# Shaping a nanobody against a bacterial STAS/SEC14 domain-containing protein

The target was a bacterial STAS/SEC14 domain-containing protein, possibly a single domain of it: MTPSTQLDFLDLSHRPDLGIVAARWTRPTASHELRAGYHEMLRYATSCDSCTRWLIDSRRRVQVDLRDVHWLTEEFYPTLRRHLNAHVYVAFLIAPYQAGHVHDDSLPALPYTHGDYCSLNQFVDEGEAVRWLVSRQA

The starting nanobody, numbered sequentially along its chain, was: EVQLVESGGGLVQAGGSLGLSCSASGLIFRLVVLGWYRQAPGKQREFVARINTDGSTNYADTVKGRFTISRDNAKNTVYLQMNSLKPEDTAVYYCSSLNALAQTYWGQGTLVTVSS

Every structure and effect on binding below was predicted by a model, so each is a plausible guess and none is a measurement.

## 1. N52->K in CDR2

The swap N52->K ranked lower than the starting design, which served as the reference. The binder's N52 had only grazed target L110 and P111, and with lysine the complex could not be modelled reliably. A charge may be poorly tolerated beside these nonpolar residues.

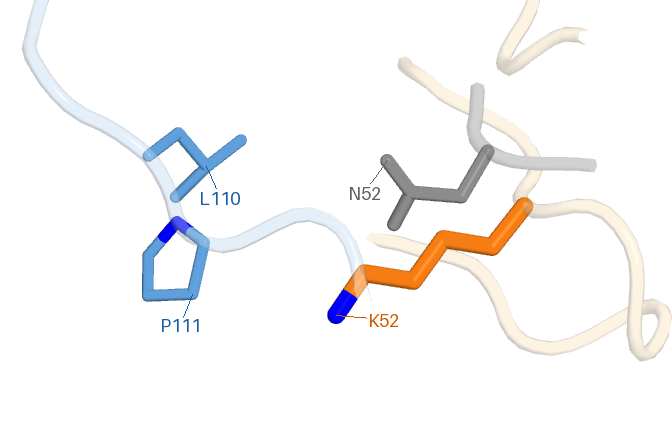
N52->K near target L110 and P111, with the old side chain in gray, the new one in orange and target residues in blue. Each close-up shows one of several predicted models, with close polar atoms joined by dashes; the discussion ignores those that don't recur across predictions.

## 2. L98->K in CDR3

L98->K was predicted to be deleterious and was dropped. Leucine had made marginal contact with target Q122, whereas the lysine candidate had no dependable placement. One possible cause is the cost of partly burying a long, charged side chain.

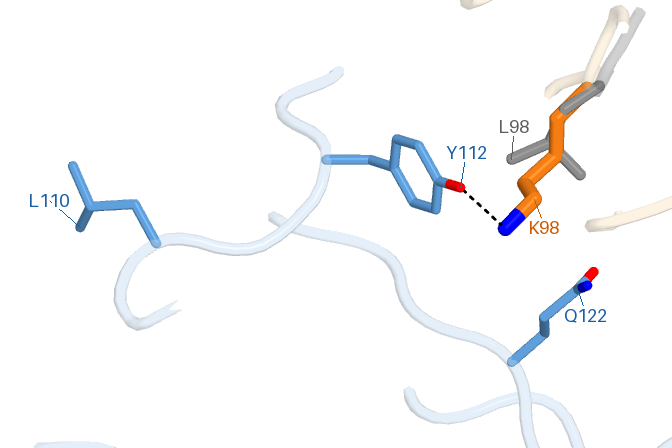
L98->K with target L110, Y112 and Q122.

## 3. L98->A in CDR3

L98->A was predicted to be neutral, so the reference stood. Alanine gave up the faint touch on target Q122 and found no steady partner. Elsewhere, binder R45 gained contact with target V102, while binder L101 lost target L34 and binder Q103 lost target V62 and V64. These changes may have offset one another.

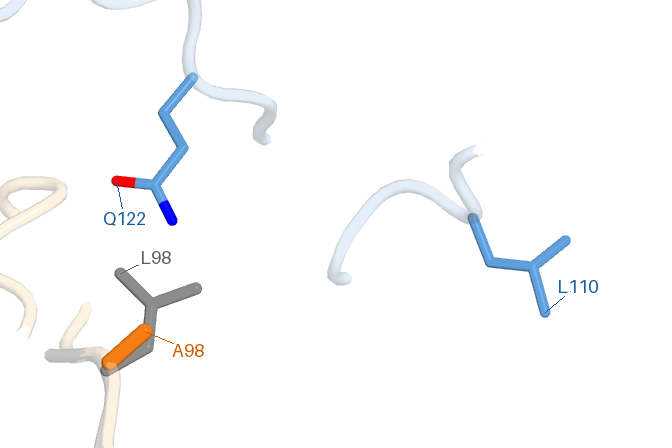
L98->A with target L110 and Q122.

## 4. N99->D in CDR3

N99->D was computed to be favorable, and this candidate became the reference. Aspartate rested against target V69 just as asparagine had. Binder L101 lost contact with target L34, and binder Q103 lost its hydrogen bond to the backbone of target V62. The contacts do not explain the gain, although the similar shapes of the two side chains suggest that the negative charge mattered.

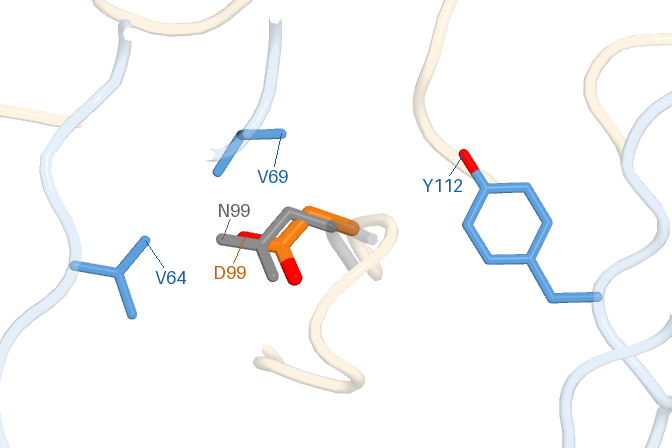
N99->D with target V64, V69 and Y112.

## 5. L101->F in CDR3

The L101->F candidate ranked level with the reference, and leucine was retained. Leucine had nestled among target Y38, R61, V64, V69 and L72. Phenylalanine added target L34 and D68 and stopped packing against R61, but kept the backbone hydrogen bond to it. This largely hydrophobic pocket apparently accepted a ring without rewarding it.

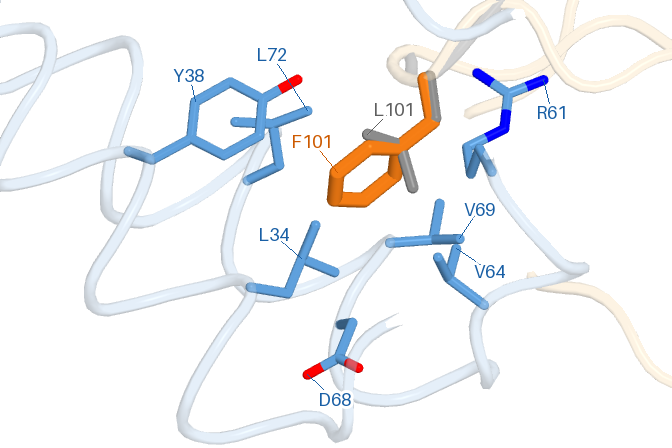
L101->F with target L34, Y38, R61, V64, D68, V69 and L72.

## 6. L98->A in CDR3, alongside D99

With D99 in place, L98->A ranked far higher and was carried forward. Leucine had skimmed target P108, Y112 and Q122, and alanine just as lightly skimmed the target loop from P108 to P111. The firmer gains lay elsewhere: binder Y37 hydrogen-bonded to the backbone of target S106, binder Q44 hydrogen-bonded to target H103, and binder R50 met target A109.

The smaller side chain may have let that loop settle against the nanobody. The same swap had been neutral with N99, so its predicted value depended on its neighbor.

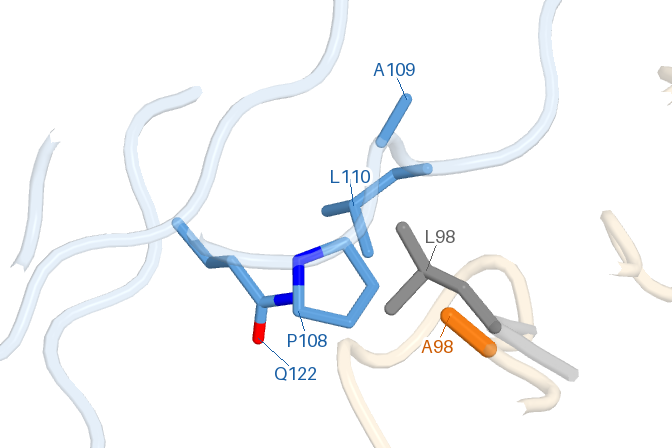
L98->A with target P108, A109, L110 and Q122.

## 7. A102->M in CDR3

A102->M was computed to be strongly unfavorable and was discarded. Alanine had fitted against target F92, L110 and Q122, and methionine exchanged L110 for L120 and N121. The new hydrogen bonds from binder Y37 and Q44 vanished, as did the contact of binder V33 with target P111, although contacts with target Y112 appeared. The longer side chain probably disturbed the fit of the target loop.

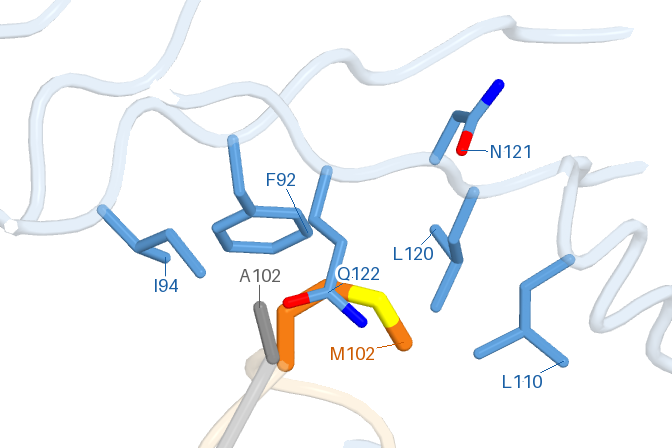
A102->M with target F92, I94, L110, L120, N121 and Q122.

## 8. N52->I in CDR2

Predicted to be beneficial, N52->I joined A98 and D99 in the reference. Neither asparagine nor isoleucine held a steady contact with the target, and binder Q44 lost its hydrogen bond to target H103, so the contacts leave the gain unexplained. Together with the lysine result, it hints that this position preferred a nonpolar side chain.

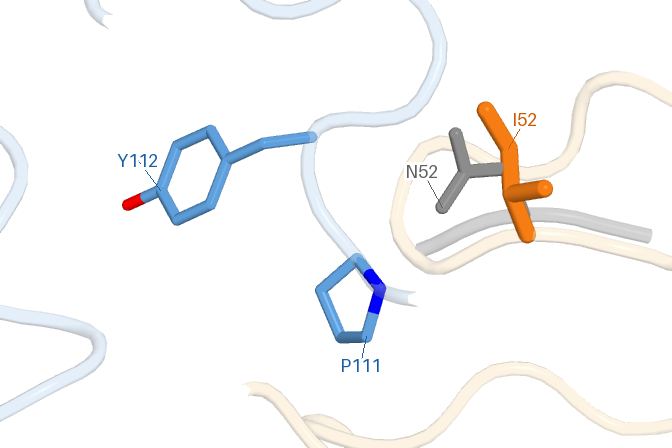
N52->I with target P111 and Y112.

## 9. I28->T in CDR1

I28->T ranked far lower than the reference and was not kept. Isoleucine had lain against L66 and H70 on a target helix, whereas threonine scarcely reached L66. Contacts in and beside CDR3 also rearranged, and binder W106 lost its hydrogen bond to the backbone of target Q98. Threonine was probably too small and polar to cover this patch of helix.

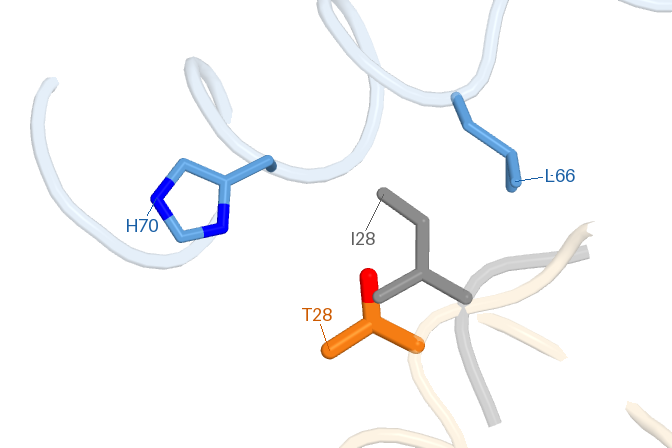
I28->T with target L66 and H70.

## 10. A100->D in CDR3

A100->D was predicted to be severely deleterious, leaving the reference unchanged. Alanine had sat against target T73, Y77 and P111, with its backbone hydrogen-bonded to Y77. Aspartate yielded no trustworthy arrangement of the complex. This snug site likely offered neither room nor a partner for a carboxylate.

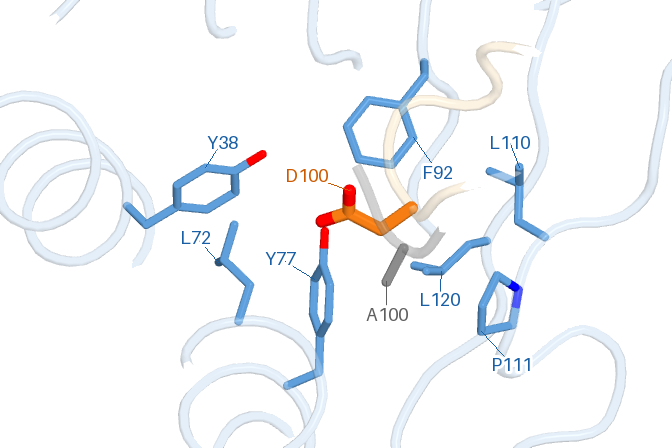
A100->D laid onto the earlier design's pose, with target residues including L72, Y77, F92 and P111.

## 11. R50->Y in CDR2

The R50->Y candidate ranked much lower and was set aside. Arginine had leaned on target A109. Tyrosine instead hydrogen-bonded to target D65 and pressed against D65 and L66, with the nanobody docked differently. These new contacts belonged to another arrangement, so they could not be read as additions to the old interface.

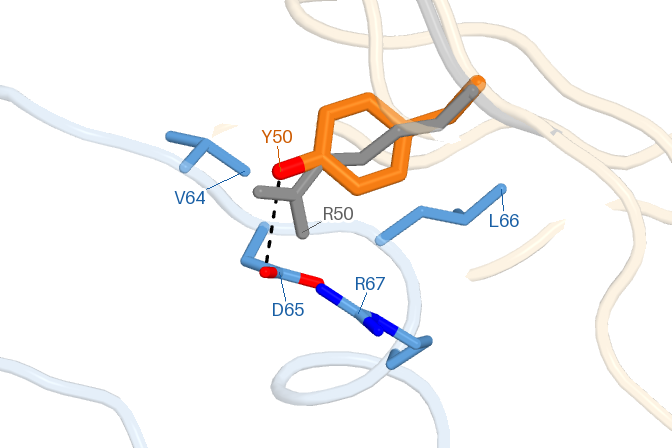
R50->Y with the old binder laid onto the new pose, beside target V64, D65, L66 and R67.

## 12. R30->N in CDR1

R30->N was computed to be unfavorable, so arginine stayed. It had formed a salt bridge with target E74 and a hydrogen bond to target H70, while asparagine made no lasting contact. The shorter, neutral side chain presumably lacked both the reach and the charge that this site called for.

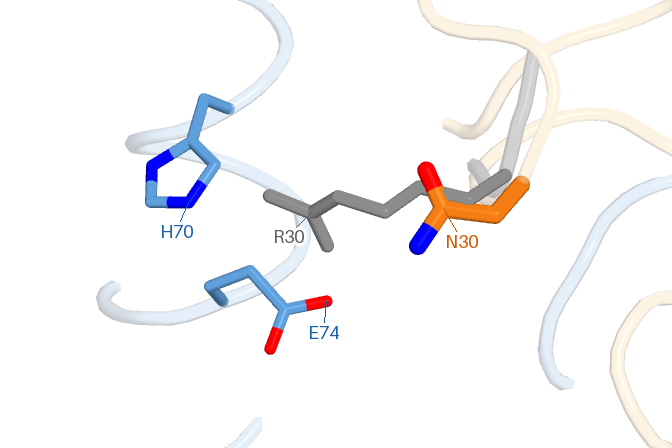
R30->N with target H70 and E74.

## 13. L31->F in CDR1

L31->F was predicted to be strongly deleterious and was rejected. Leucine had covered target H70, T73 and E74. Phenylalanine traded H70 for H114 and gained a backbone hydrogen bond to target Y112, but the nanobody shifted. Binder I28, R30 and V33 lost their links to target L66, H70 and P111, respectively, suggesting that the ring was accommodated at its neighbors' expense.

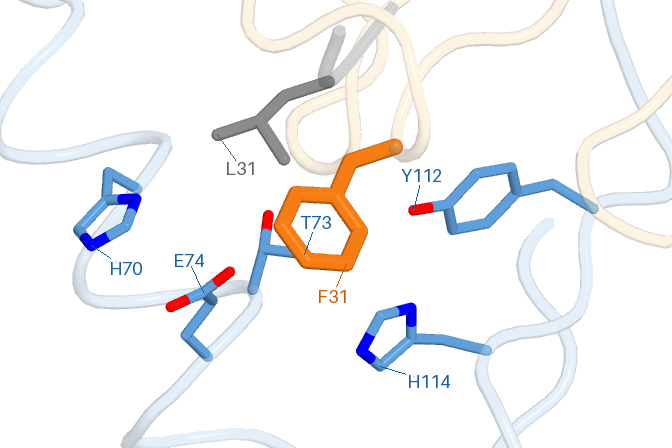
L31->F with target H70, T73, E74, Y112 and H114.

## 14. V33->D in CDR1

With V33->D, the candidate ranked far lower, and the reference held. Valine had been seated on target A109, L110 and P111, but the aspartate candidate could not be placed with confidence. Those nonpolar side chains would probably do little to repay the cost of stripping water from a charge.

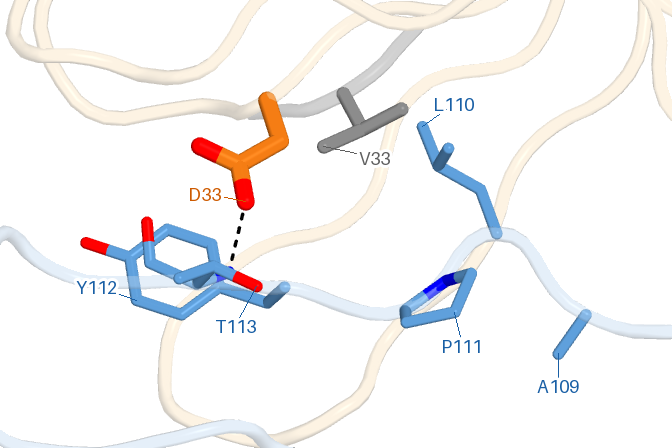
V33->D with target A109, L110, P111, Y112 and T113.

## 15. V33->T in CDR1

V33->T was computed to be highly unfavorable and was also dropped. Threonine kept target L110 and P111 and even hydrogen-bonded to the P111 backbone, but it lost A109. Binder R30, L31 and T53 also lost their links to target H70, E74 and P111, respectively. Since threonine is close to valine in shape, both swaps here point to a need for nonpolar character.

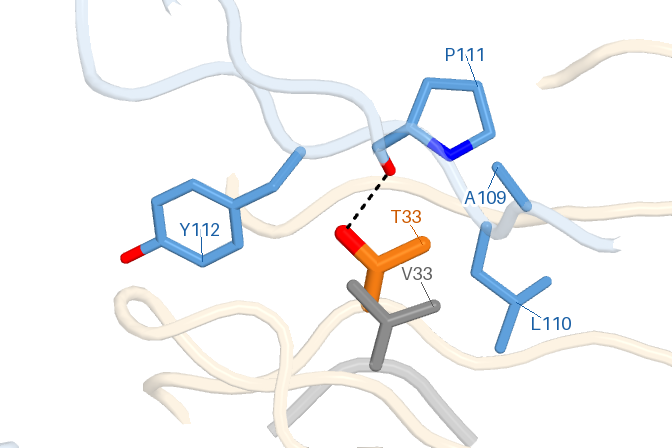
V33->T with target A109, L110, P111 and Y112.

## 16. L27->F in CDR1

L27->F ranked much lower, so leucine remained. Both side chains only brushed target L66, which explains little. Although CDR3 gained contacts, binder R30, L31 and R45 lost their links to target H70, E74 and V102, respectively. The ring may have acted indirectly by altering how CDR1 sat.

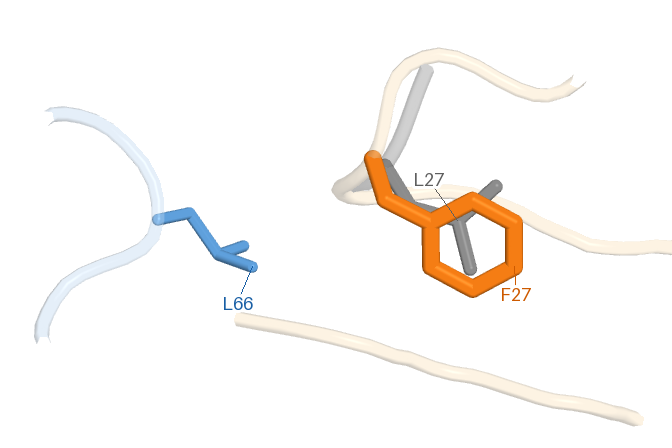
L27->F with the old binder laid onto the new pose, beside target L66.

## 17. T104->I in CDR3

T104->I was predicted to be highly deleterious and was not adopted. Both residues contacted target P108, but isoleucine, having no hydroxyl, replaced the hydrogen bond to target Q122 with simple packing. Binder A100 lost target P111, and binder W106 lost its hydrogen bond to target Q98. The threonine hydroxyl probably helped hold this end of CDR3 in position.

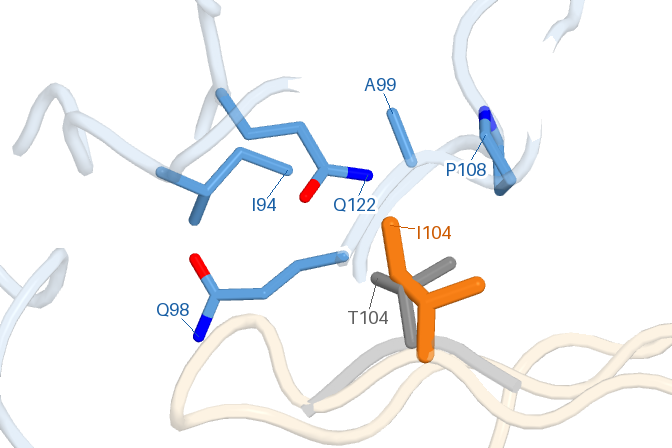
T104->I with target I94, Q98, A99, P108 and Q122.

## 18. L31->P in CDR1

L31->P was computed to be very unfavorable, and the reference was kept. Leucine's contacts with target H70, T73 and E74 gave way to a complex too uncertain to interpret. Proline has less reach and constrains the backbone, so it may have distorted CDR1. As with phenylalanine, the result suggests that leucine's shape mattered.

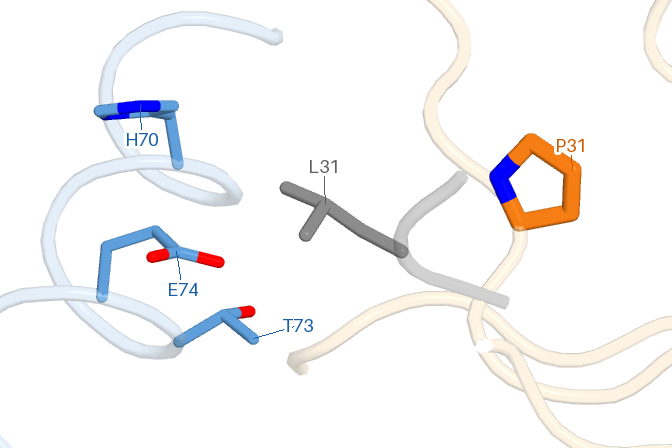
L31->P laid onto the earlier design's pose, with target H70, T73 and E74.

## The design and its lessons

The best design was candidate 8, which combined N99->D, L98->A and N52->I. It ranked far higher than the start, and its interface was predicted with confidence.

Its sequence was: EVQLVESGGGLVQAGGSLGLSCSASGLIFRLVVLGWYRQAPGKQREFVARIITDGSTNYADTVKGRFTISRDNAKNTVYLQMNSLKPEDTAVYYCSSADALAQTYWGQGTLVTVSS

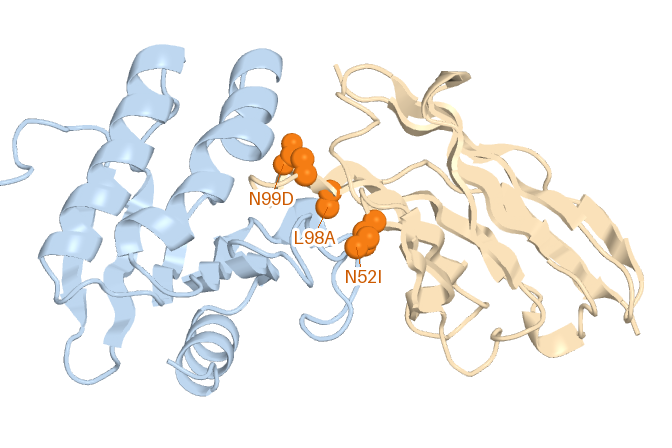
The whole final complex, with the target in pale blue, the binder in pale orange and the side chains that differ from the start as orange spheres.

The predictions favored a binder that held both the target helix around H70 and the target loop around P111. On the helix, that meant aliphatic side chains at binder I28 and L31, with the long, positive R30 reaching target E74. On the loop, it meant a nonpolar V33 supported by R50. The binder's framework residues Y37, R45 and W106 added hydrogen bonds to the target backbone, though no swap tested them.

In CDR3, the predictions favored small residues at A100 and A102, a large hydrophobic one at position 101 (leucine or phenylalanine), and a hydroxyl at T104 for target Q122. The computed gains came from positions with little direct contact: aspartate at 99, alanine at 98 once that aspartate was present, and isoleucine at 52.

The predictions argued against lysine at binder positions 52 and 98, aspartate at 33 and 100, threonine at 28 and 33, and extra bulk at 27, 31 and 102. They also disfavored proline at 31, tyrosine at 50, and giving up the polar contacts of R30 or T104.